How do you grip a surface made mostly of loops, where greasy side chains sit among histidines and charged groups? That is the problem posed by this site on an HNH domain-containing protein from Candidatus Edwardsbacteria. A binder has to cover the hydrophobic patches while leaving the polar groups with a partner or access to water.

The target sequence, possibly one domain of the protein: MFFSEQTLKKAWARAEGKCESTKVVDGRKVPCSRGLHWDKHGMLHEPEGWLARHRVQLANGIIDIAANCEVVCRECHRQATLETG

The starting binder, a nanobody: QVQLQESGGGLVQPGGSLRLSCAASGSISSGYNIGWYRQAPGKQREPVAISMYFMSSRYAEPVKGRFTISRDNAQNKVYLQMNSLKPEDTAVYYCWLMIIETGAESWGQGTQVTVSS

Predicted complex (target, then binder):
């Protein structure tokens, strides 16, 4: 199950066109803030491509609200996948 | 893992038409973006037409009005209708798919389209 379009739009408005994740630089967490484009959702080959990520993942179902929907760039998504996998 | 198989490429005269098909198989358990990229000799691979899960289809500027992407969800196929073909459309065309929840990506092997007199 995945977020509704309404939830995506709310999360995107909050993100103001920027990646909402953090990255580690020299052992410290810093905001990523990479610029993204709305029209490039699910287009991670493109420089401004992005995905919506669950902050809390249920075993059965979804918490479909903007607070649970994190706007992330390719690199932050890839990094989190490697850490959790 | 999603596998993609393209078909429909070939040699066509300028002004002609071709229809590319891409069949997706394997584990498709959530929404996906699917479409076509192309690569001409000596150039980088570029997007052509993408059927988006949440948004209107995207087209590269050079193909707007000439190419139309469509999906057959019952058969997990995507099609690219290419009309008014020009020599500059000559390229290998690749089917591409991304699972929007995970970012998992798949590419086809490519099908050659050659537009020449």
């Amino acid at each position: 199950m995945f977020f509704s379009e309404q939830t995506l739009k709310k999360a995107w408005a909050r993100a103001e066109g920027k990646c909402e994740s953090t990255k580690v630089v020299d052992g410290r967490k810093v905001p990523c803030s990479r610029g993204l484009h709305w029209d490039k959702h699910g287009m991670l080959h493109e420089p401004e491509g992005w995905l919506a990520r669950h902050r809390v993942q249920l075993a059965n179902g979804i918490i479909d609200i903007a607070a649970n929907c994190e706007v992330v760039c390719r690199e932050c998504h890839r990094q989190a996948t490697l850490e959790t996998g | 893992q999603v596998q993609l198989q393209e078909s429909g490429g070939g040699l066509v005269q300028p002004g002609g038409s071709l229809r590319l098909s891409c069949a997706a198989s394997g584990s498709i358990s959530s929404g996906y973006n699917i479409g076509w990229y192309r690569q001409a000799p000596g150039k980088q691979r570029e997007p052509v037409a993408i059927s988006m899960y949440f948004m209107s289809s995207r087209y590269a500027e050079p193909v707007k009005g000439r190419f139309t992407i469509s999906r057959d969800n019952a058969q997990n196929k995507v099609y690219l209708q290419m009309n008014s073909l020009k020599p500059e459309d000559t390229a290998v065309y690749y089917c591409w798919l991304m699972i929007i929840e995970t970012g998992a990506e798949s590419w086809g092997q490519g099908t050659q389209v050659t537009v020449s007199s």

Every structure and binding effect here is computed, and none is an experimental measurement. Numbering runs sequentially along each chain, not by an antibody scheme. All mutations are in the binder, and each design builds on the running best, initially the starting nanobody.

Q: What does p.Ile100Leu do in CDR3?

A: It is predicted to improve binding and becomes the running best. Both side chains rest against target Phe2 and His41, so the contacts alone don't explain the gain. Leucine branches farther from the backbone, which may fit this spot better.

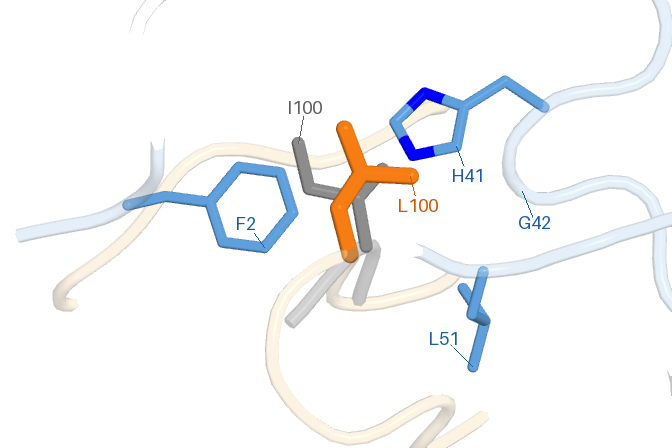
The p.Ile100Leu mutation beside target Phe2, His41, Gly42 and Leu51, with the old side chain gray, the new one orange and target residues blue. In every panel, a dashed line is a polar contact in that particular model; only those that persist from model to model count as bonds in the text.

Q: How does p.Gly31Ser/p.Thr102Val fare?

A: The modelled interaction gets stronger, and both mutations are kept. In CDR1, Ser31 reaches target Phe2, where glycine has no steady contact. In CDR3, Val102 only grazes target His77, giving up Thr102's backbone hydrogen bond to it, and binder Asn33 loses its bond to the target's Gly42 backbone. The new packing may outweigh these losses, but neither mutation is tested alone.

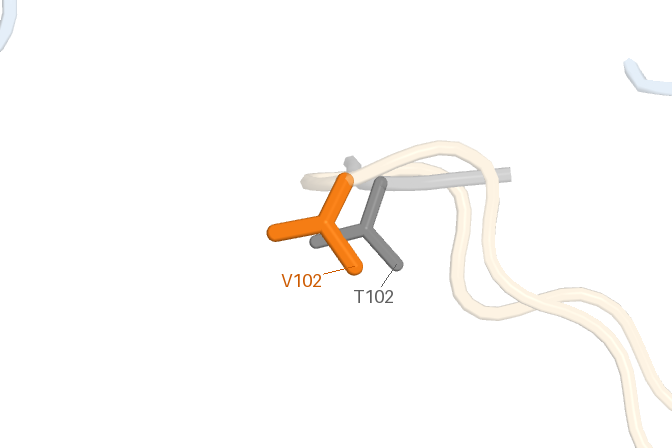
The p.Thr102Val mutation, with no target residue near enough to draw.

Q: What about p.Leu100Ile/p.Gly103Asp, both in CDR3?

A: The pair is predicted to impair binding severely and is dropped. In the running best, Leu100 meets target Phe2 and His41, and Gly103 makes a backbone hydrogen bond to target His77. The mutant cannot be placed reliably. Since the starting design accommodates Ile100, suspicion falls on aspartate's added charge and lower flexibility, though that is an inference.

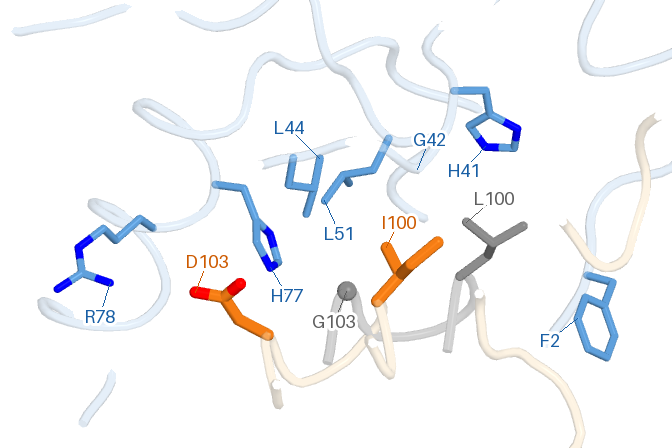
The p.Leu100Ile/p.Gly103Asp mutations near target Phe2, His41, His77 and Arg78.

Q: What happens with p.Leu100Phe?

A: The modelled interaction gets far weaker, so leucine stays. No dependable binding arrangement emerges. A rigid aromatic ring may be too large for the space leucine fills beside target Phe2 and His41.

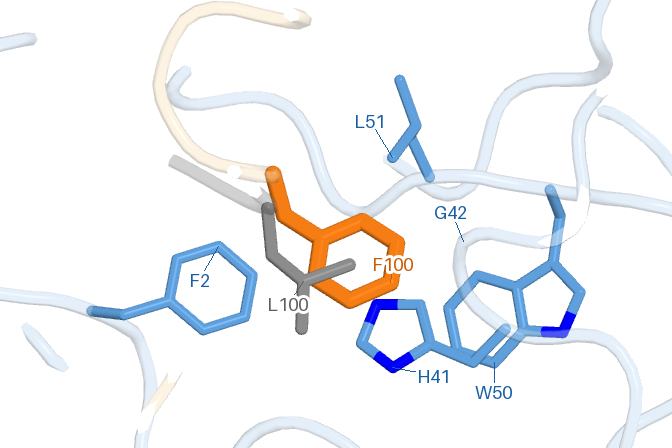
The p.Leu100Phe mutation laid onto the earlier design's pose, near target Phe2, His41 and Trp50.

Q: How about p.Ile50Gly/p.Met55Val/p.Glu105Met?

A: This design is predicted to diminish binding sharply and is discarded. It alters the CDR2 residues touching target Met43 and Trp38, along with the CDR3 glutamate that hydrogen-bonds to target His45. With no trustworthy model of the complex, the damage cannot be apportioned.

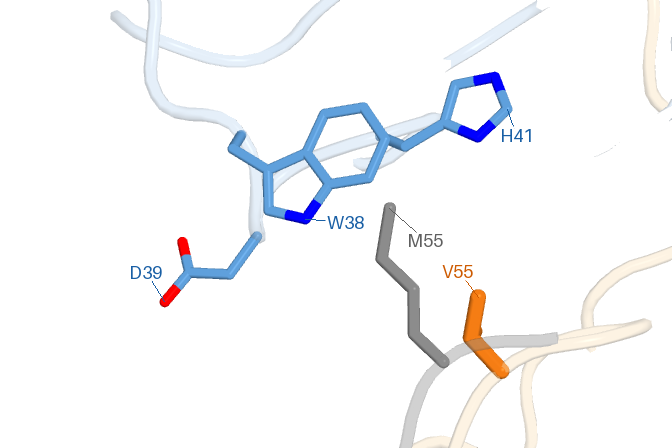
The p.Met55Val mutation overlaid on the earlier pose, with target Trp38, Asp39 and His41.

Q: What comes of p.Phe54Met/p.Glu101Trp/p.Gly103Arg?

A: The modelled interaction gets weaker, and the running best stands. In CDR2, Met54 keeps phenylalanine's contacts with target Glu5, Leu8 and Trp38. In CDR3, Trp101 adds target Met1 and Ile62 to the existing Phe2 contact, while Arg103 trades a backbone hydrogen bond for packing against target Leu51, Arg53 and His77. Binder Ser31 loses target Phe2. Touching more of the target need not mean fitting it better.

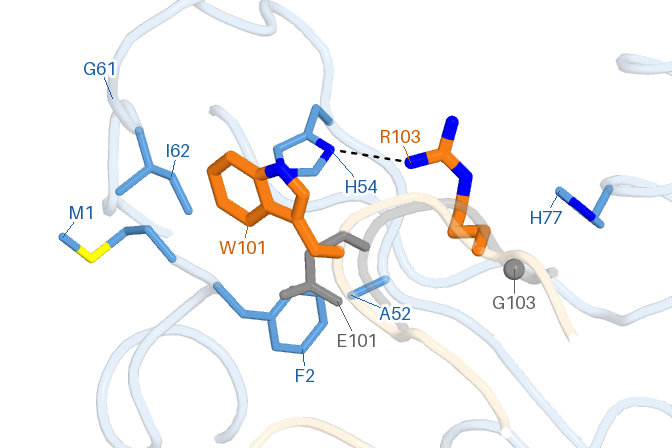
The p.Glu101Trp/p.Gly103Arg mutations among target Met1, Phe2, Ile62 and His77.

Q: What about p.Arg58Lys/p.Met98Ile/p.Glu101Ala?

A: Together they are predicted to boost binding, and all three carry forward. In CDR2, Lys58 keeps the salt bridge to target Glu46 without arginine's close approach to the positive target Lys40, plausibly easing repulsion. In CDR3, Ile98 still lies against target Gly42 and Leu44, and Ala101 against target Phe2. No single mutation can claim the gain.

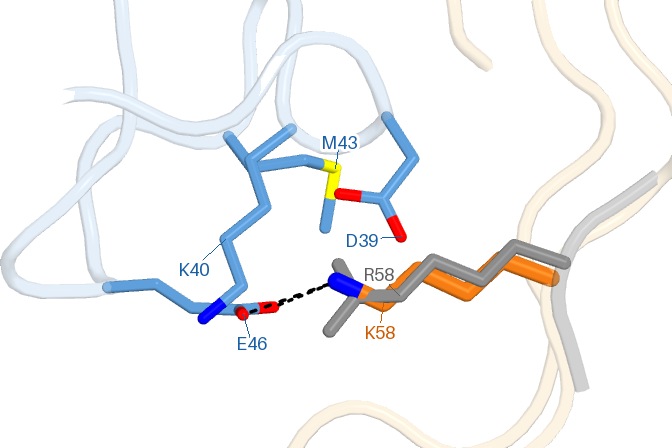
The p.Arg58Lys mutation with target Asp39, Lys40, Met43 and Glu46.

Q: How does p.Met52Phe/p.Leu100Pro fare?

A: It is predicted to impair binding greatly and is set aside. Met52, in CDR2, only brushes target Asp39, His41 and Met43, while Leu100 sits against target Phe2 and His41. The mutant's placement is uncertain, but proline could distort CDR3, or phenylalanine could crowd the target loop.

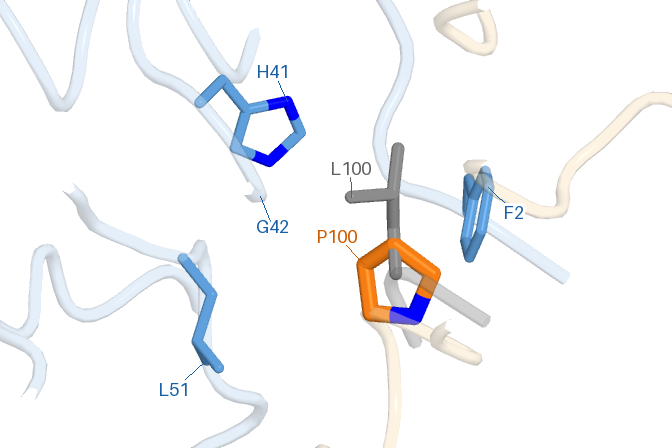
The p.Leu100Pro mutation near target Phe2, His41, Gly42 and Leu51.

Q: What does p.Ile50Phe do in CDR2?

A: The modelled interaction gets weaker, so Ile50 remains. The ring still contacts target Met43, but binder Tyr53 loses target Leu8 as binder Trp96 gains target His45. The extra bulk seems to shift the surrounding interface.

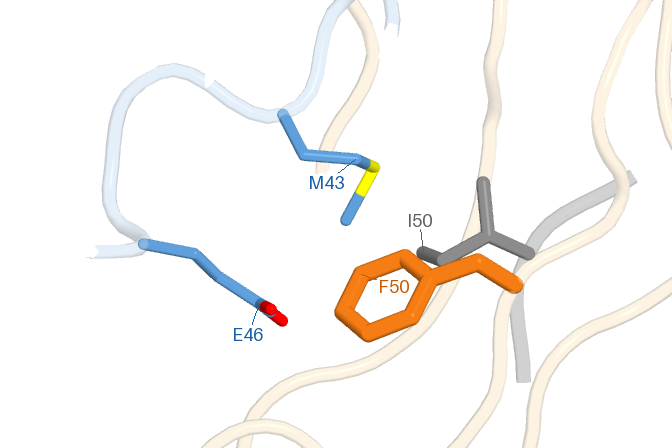
The p.Ile50Phe mutation beside target Met43 and Glu46.

Q: And p.Leu100Lys/p.Ala101Leu?

A: This pair is predicted to diminish binding drastically, and neither mutation is kept. Both original residues touch target Phe2, and their replacements yield no credible docked structure. A charge beside that ring, or crowding at binder position 101, could be responsible.

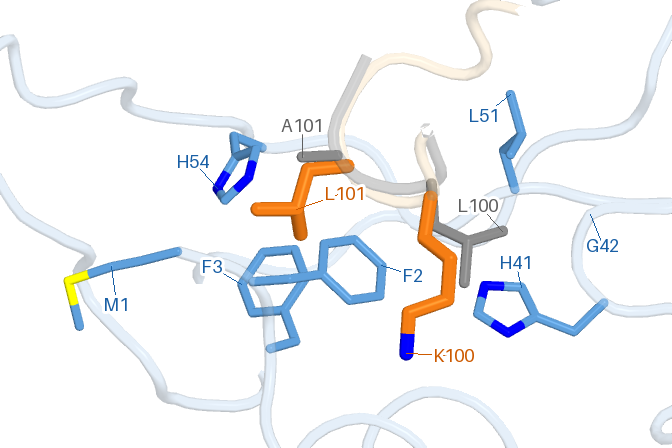
The p.Leu100Lys/p.Ala101Leu mutations laid onto the earlier pose, near target Met1, Phe2, His41 and His54.

Q: What happens with p.Ser31Phe/p.Val102Tyr?

A: The two rings are predicted to impair binding and are dropped. Like their predecessors, Phe31 meets target Phe2 and Tyr102 skims target His77. Elsewhere, binder Met55 gains target Asp39, but binder Tyr53 loses both its hydrogen bond to the target's Phe3 backbone and its contact with target Leu8, which may explain the decline.

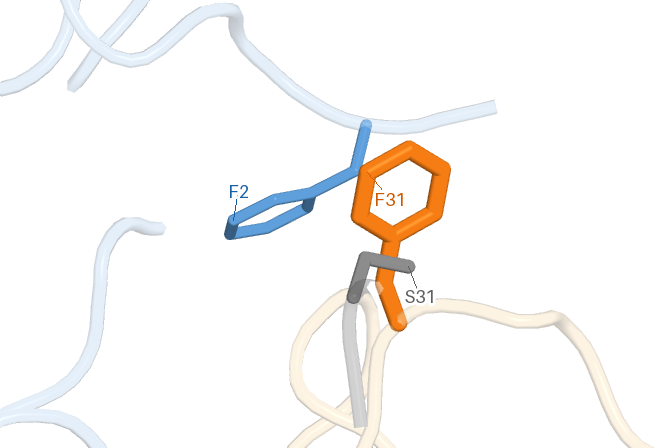
The p.Ser31Phe mutation beside target Phe2.

Q: How about p.Ala101Thr?

A: The modelled interaction gets weaker, and alanine stays. Either residue touches target Phe2, so the contacts leave this result unexplained.

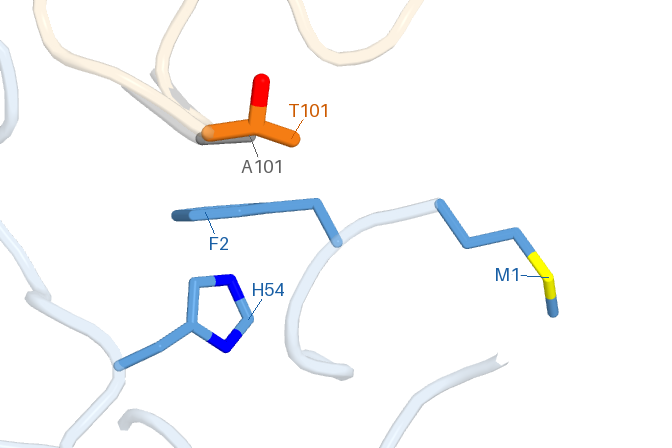
The p.Ala101Thr mutation with target Met1, Phe2 and His54.

Q: What does p.Glu105Leu do?

A: It is predicted to diminish binding steeply, so glutamate is retained. Glu105 both lies against target His45 and hydrogen-bonds to it, whereas the mutant finds no convincing orientation. Leucine's side chain cannot make that bond, suggesting that this histidine needs a polar partner.

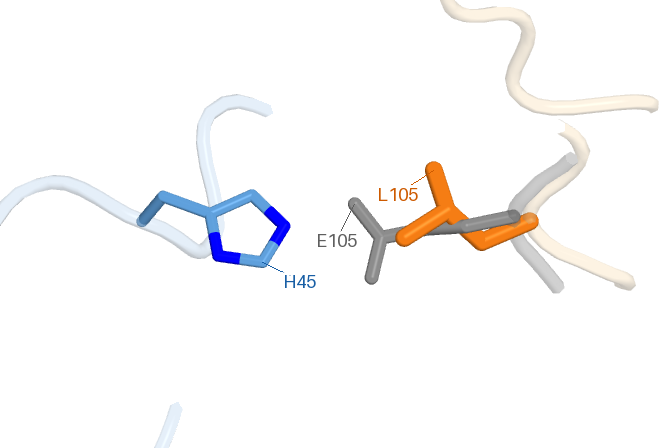
The p.Glu105Leu mutation overlaid on the earlier pose, beside target His45.

Q: What comes of p.Ser31Val/p.Ile50Phe?

A: The modelled interaction gets weaker, leaving the running best unchanged. The two positions keep their respective target partners, Phe2 and Met43. Phe50 is unfavorable alone and may account for this, leaving valine's effect unclear.

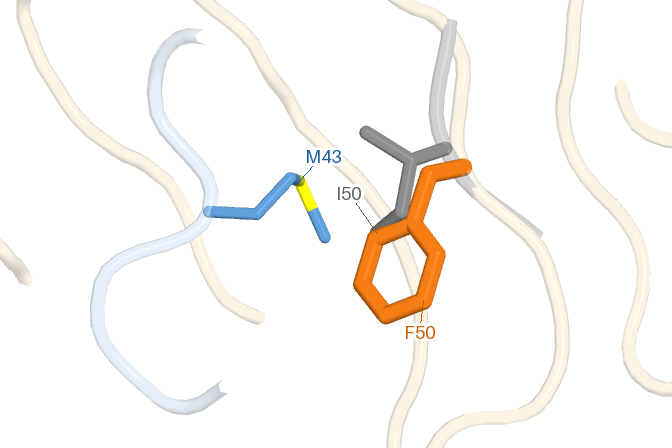
The p.Ile50Phe mutation next to target Met43.

Q: How does p.Lys58Tyr fare?

A: Tyrosine is predicted to impair binding and is not adopted. It exchanges the salt bridge to target Glu46 for contact with target Met43, which also gains binder Pro47 but loses binder Trp96. Binder Met55 picks up target His41. The added packing apparently cannot replace the charge pair.

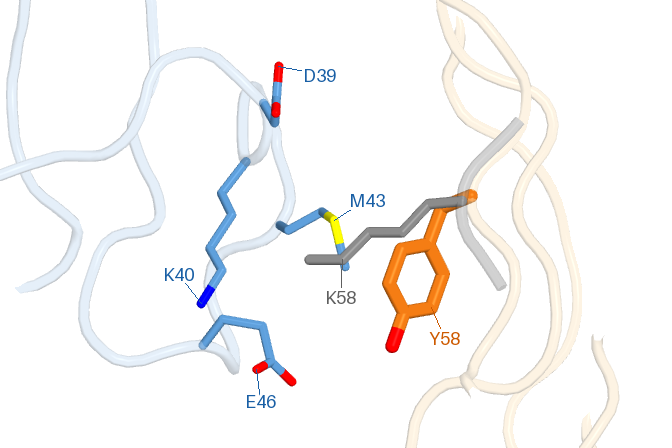
The p.Lys58Tyr mutation with target Asp39, Lys40, Met43 and Glu46.

Q: What about p.Ile50Tyr/p.Leu100Phe?

A: The modelled interaction gets much weaker, and the design is discarded. Rings replace the aliphatic side chains against target Met43, Phe2 and His41, and the complex is too uncertain to interpret. Phe100 alone has a similar effect, so tyrosine's share is unknown.

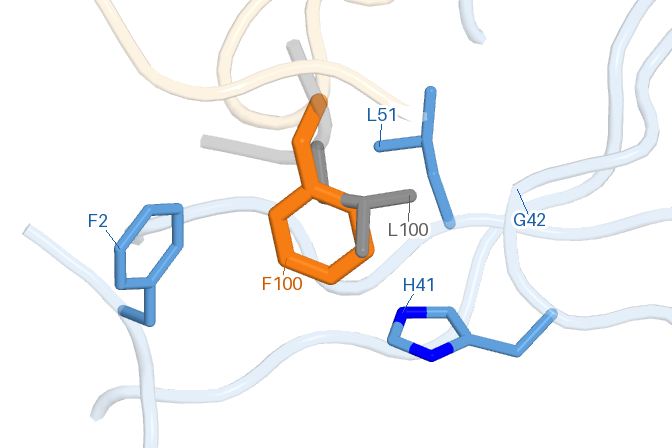
The p.Leu100Phe mutation near target Phe2, His41, Gly42 and Leu51.

Q: What happens with p.Phe54Lys/p.Met55Ser/p.Leu100Phe?

A: It is predicted to diminish binding heavily, and the running best holds. Polar residues replace Phe54, which covers target Glu5, Leu8 and Trp38, and Met55, which shares that tryptophan. No reliable structure results, but with Phe100 present, this says little about the CDR2 changes.

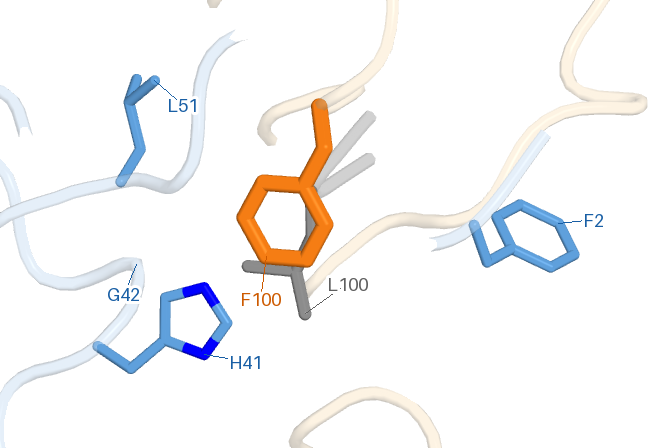
The p.Leu100Phe mutation among target Phe2, His41, Gly42 and Leu51.

The overall best is p.Gly31Ser/p.Arg58Lys/p.Met98Ile/p.Ile100Leu/p.Glu101Ala/p.Thr102Val. Its modelled interaction is far stronger than the starting nanobody's, and its interface is predicted with confidence.

Its sequence: QVQLQESGGGLVQPGGSLRLSCAASGSISSSYNIGWYRQAPGKQREPVAISMYFMSSKYAEPVKGRFTISRDNAQNKVYLQMNSLKPEDTAVYYCWLIILAVGAESWGQGTQVTVSS

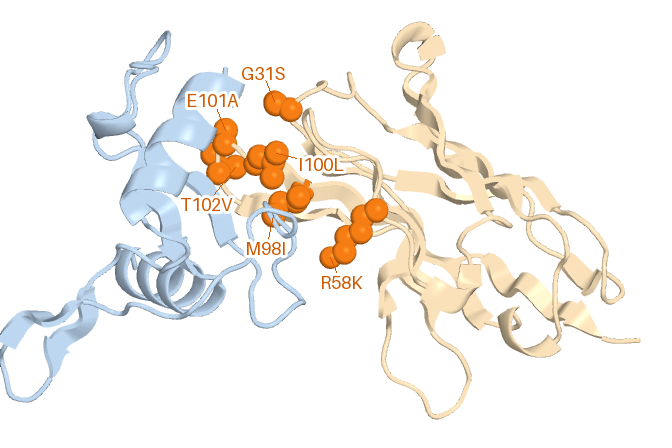
The whole final complex, with the target pale blue, the binder pale orange and side chains that differ from the start as orange spheres.

For this target, the predictions favor modestly sized side chains around target Phe2: leucine at binder position 100, with Ser31 and Ala101 alongside. In the target's nearby loop, Met43 is covered by binder Ile50 and Trp96, and Gly42 and Leu44 by binder Ile98. The binder's hydrophobic Tyr53, Phe54 and Met55 span the patch around target Leu8 and Trp38.

They also favor specific polar partners: binder Glu105 for target His45, which the binder's framework Trp107 also touches, and binder Lys58 for target Glu46. Binder Asn33 and Tyr53 add hydrogen bonds to the target backbone. The predictions argue against phenylalanine at binder positions 50 and 100, threonine at 101, and trading the polar links at 58 or 105 for hydrophobic bulk.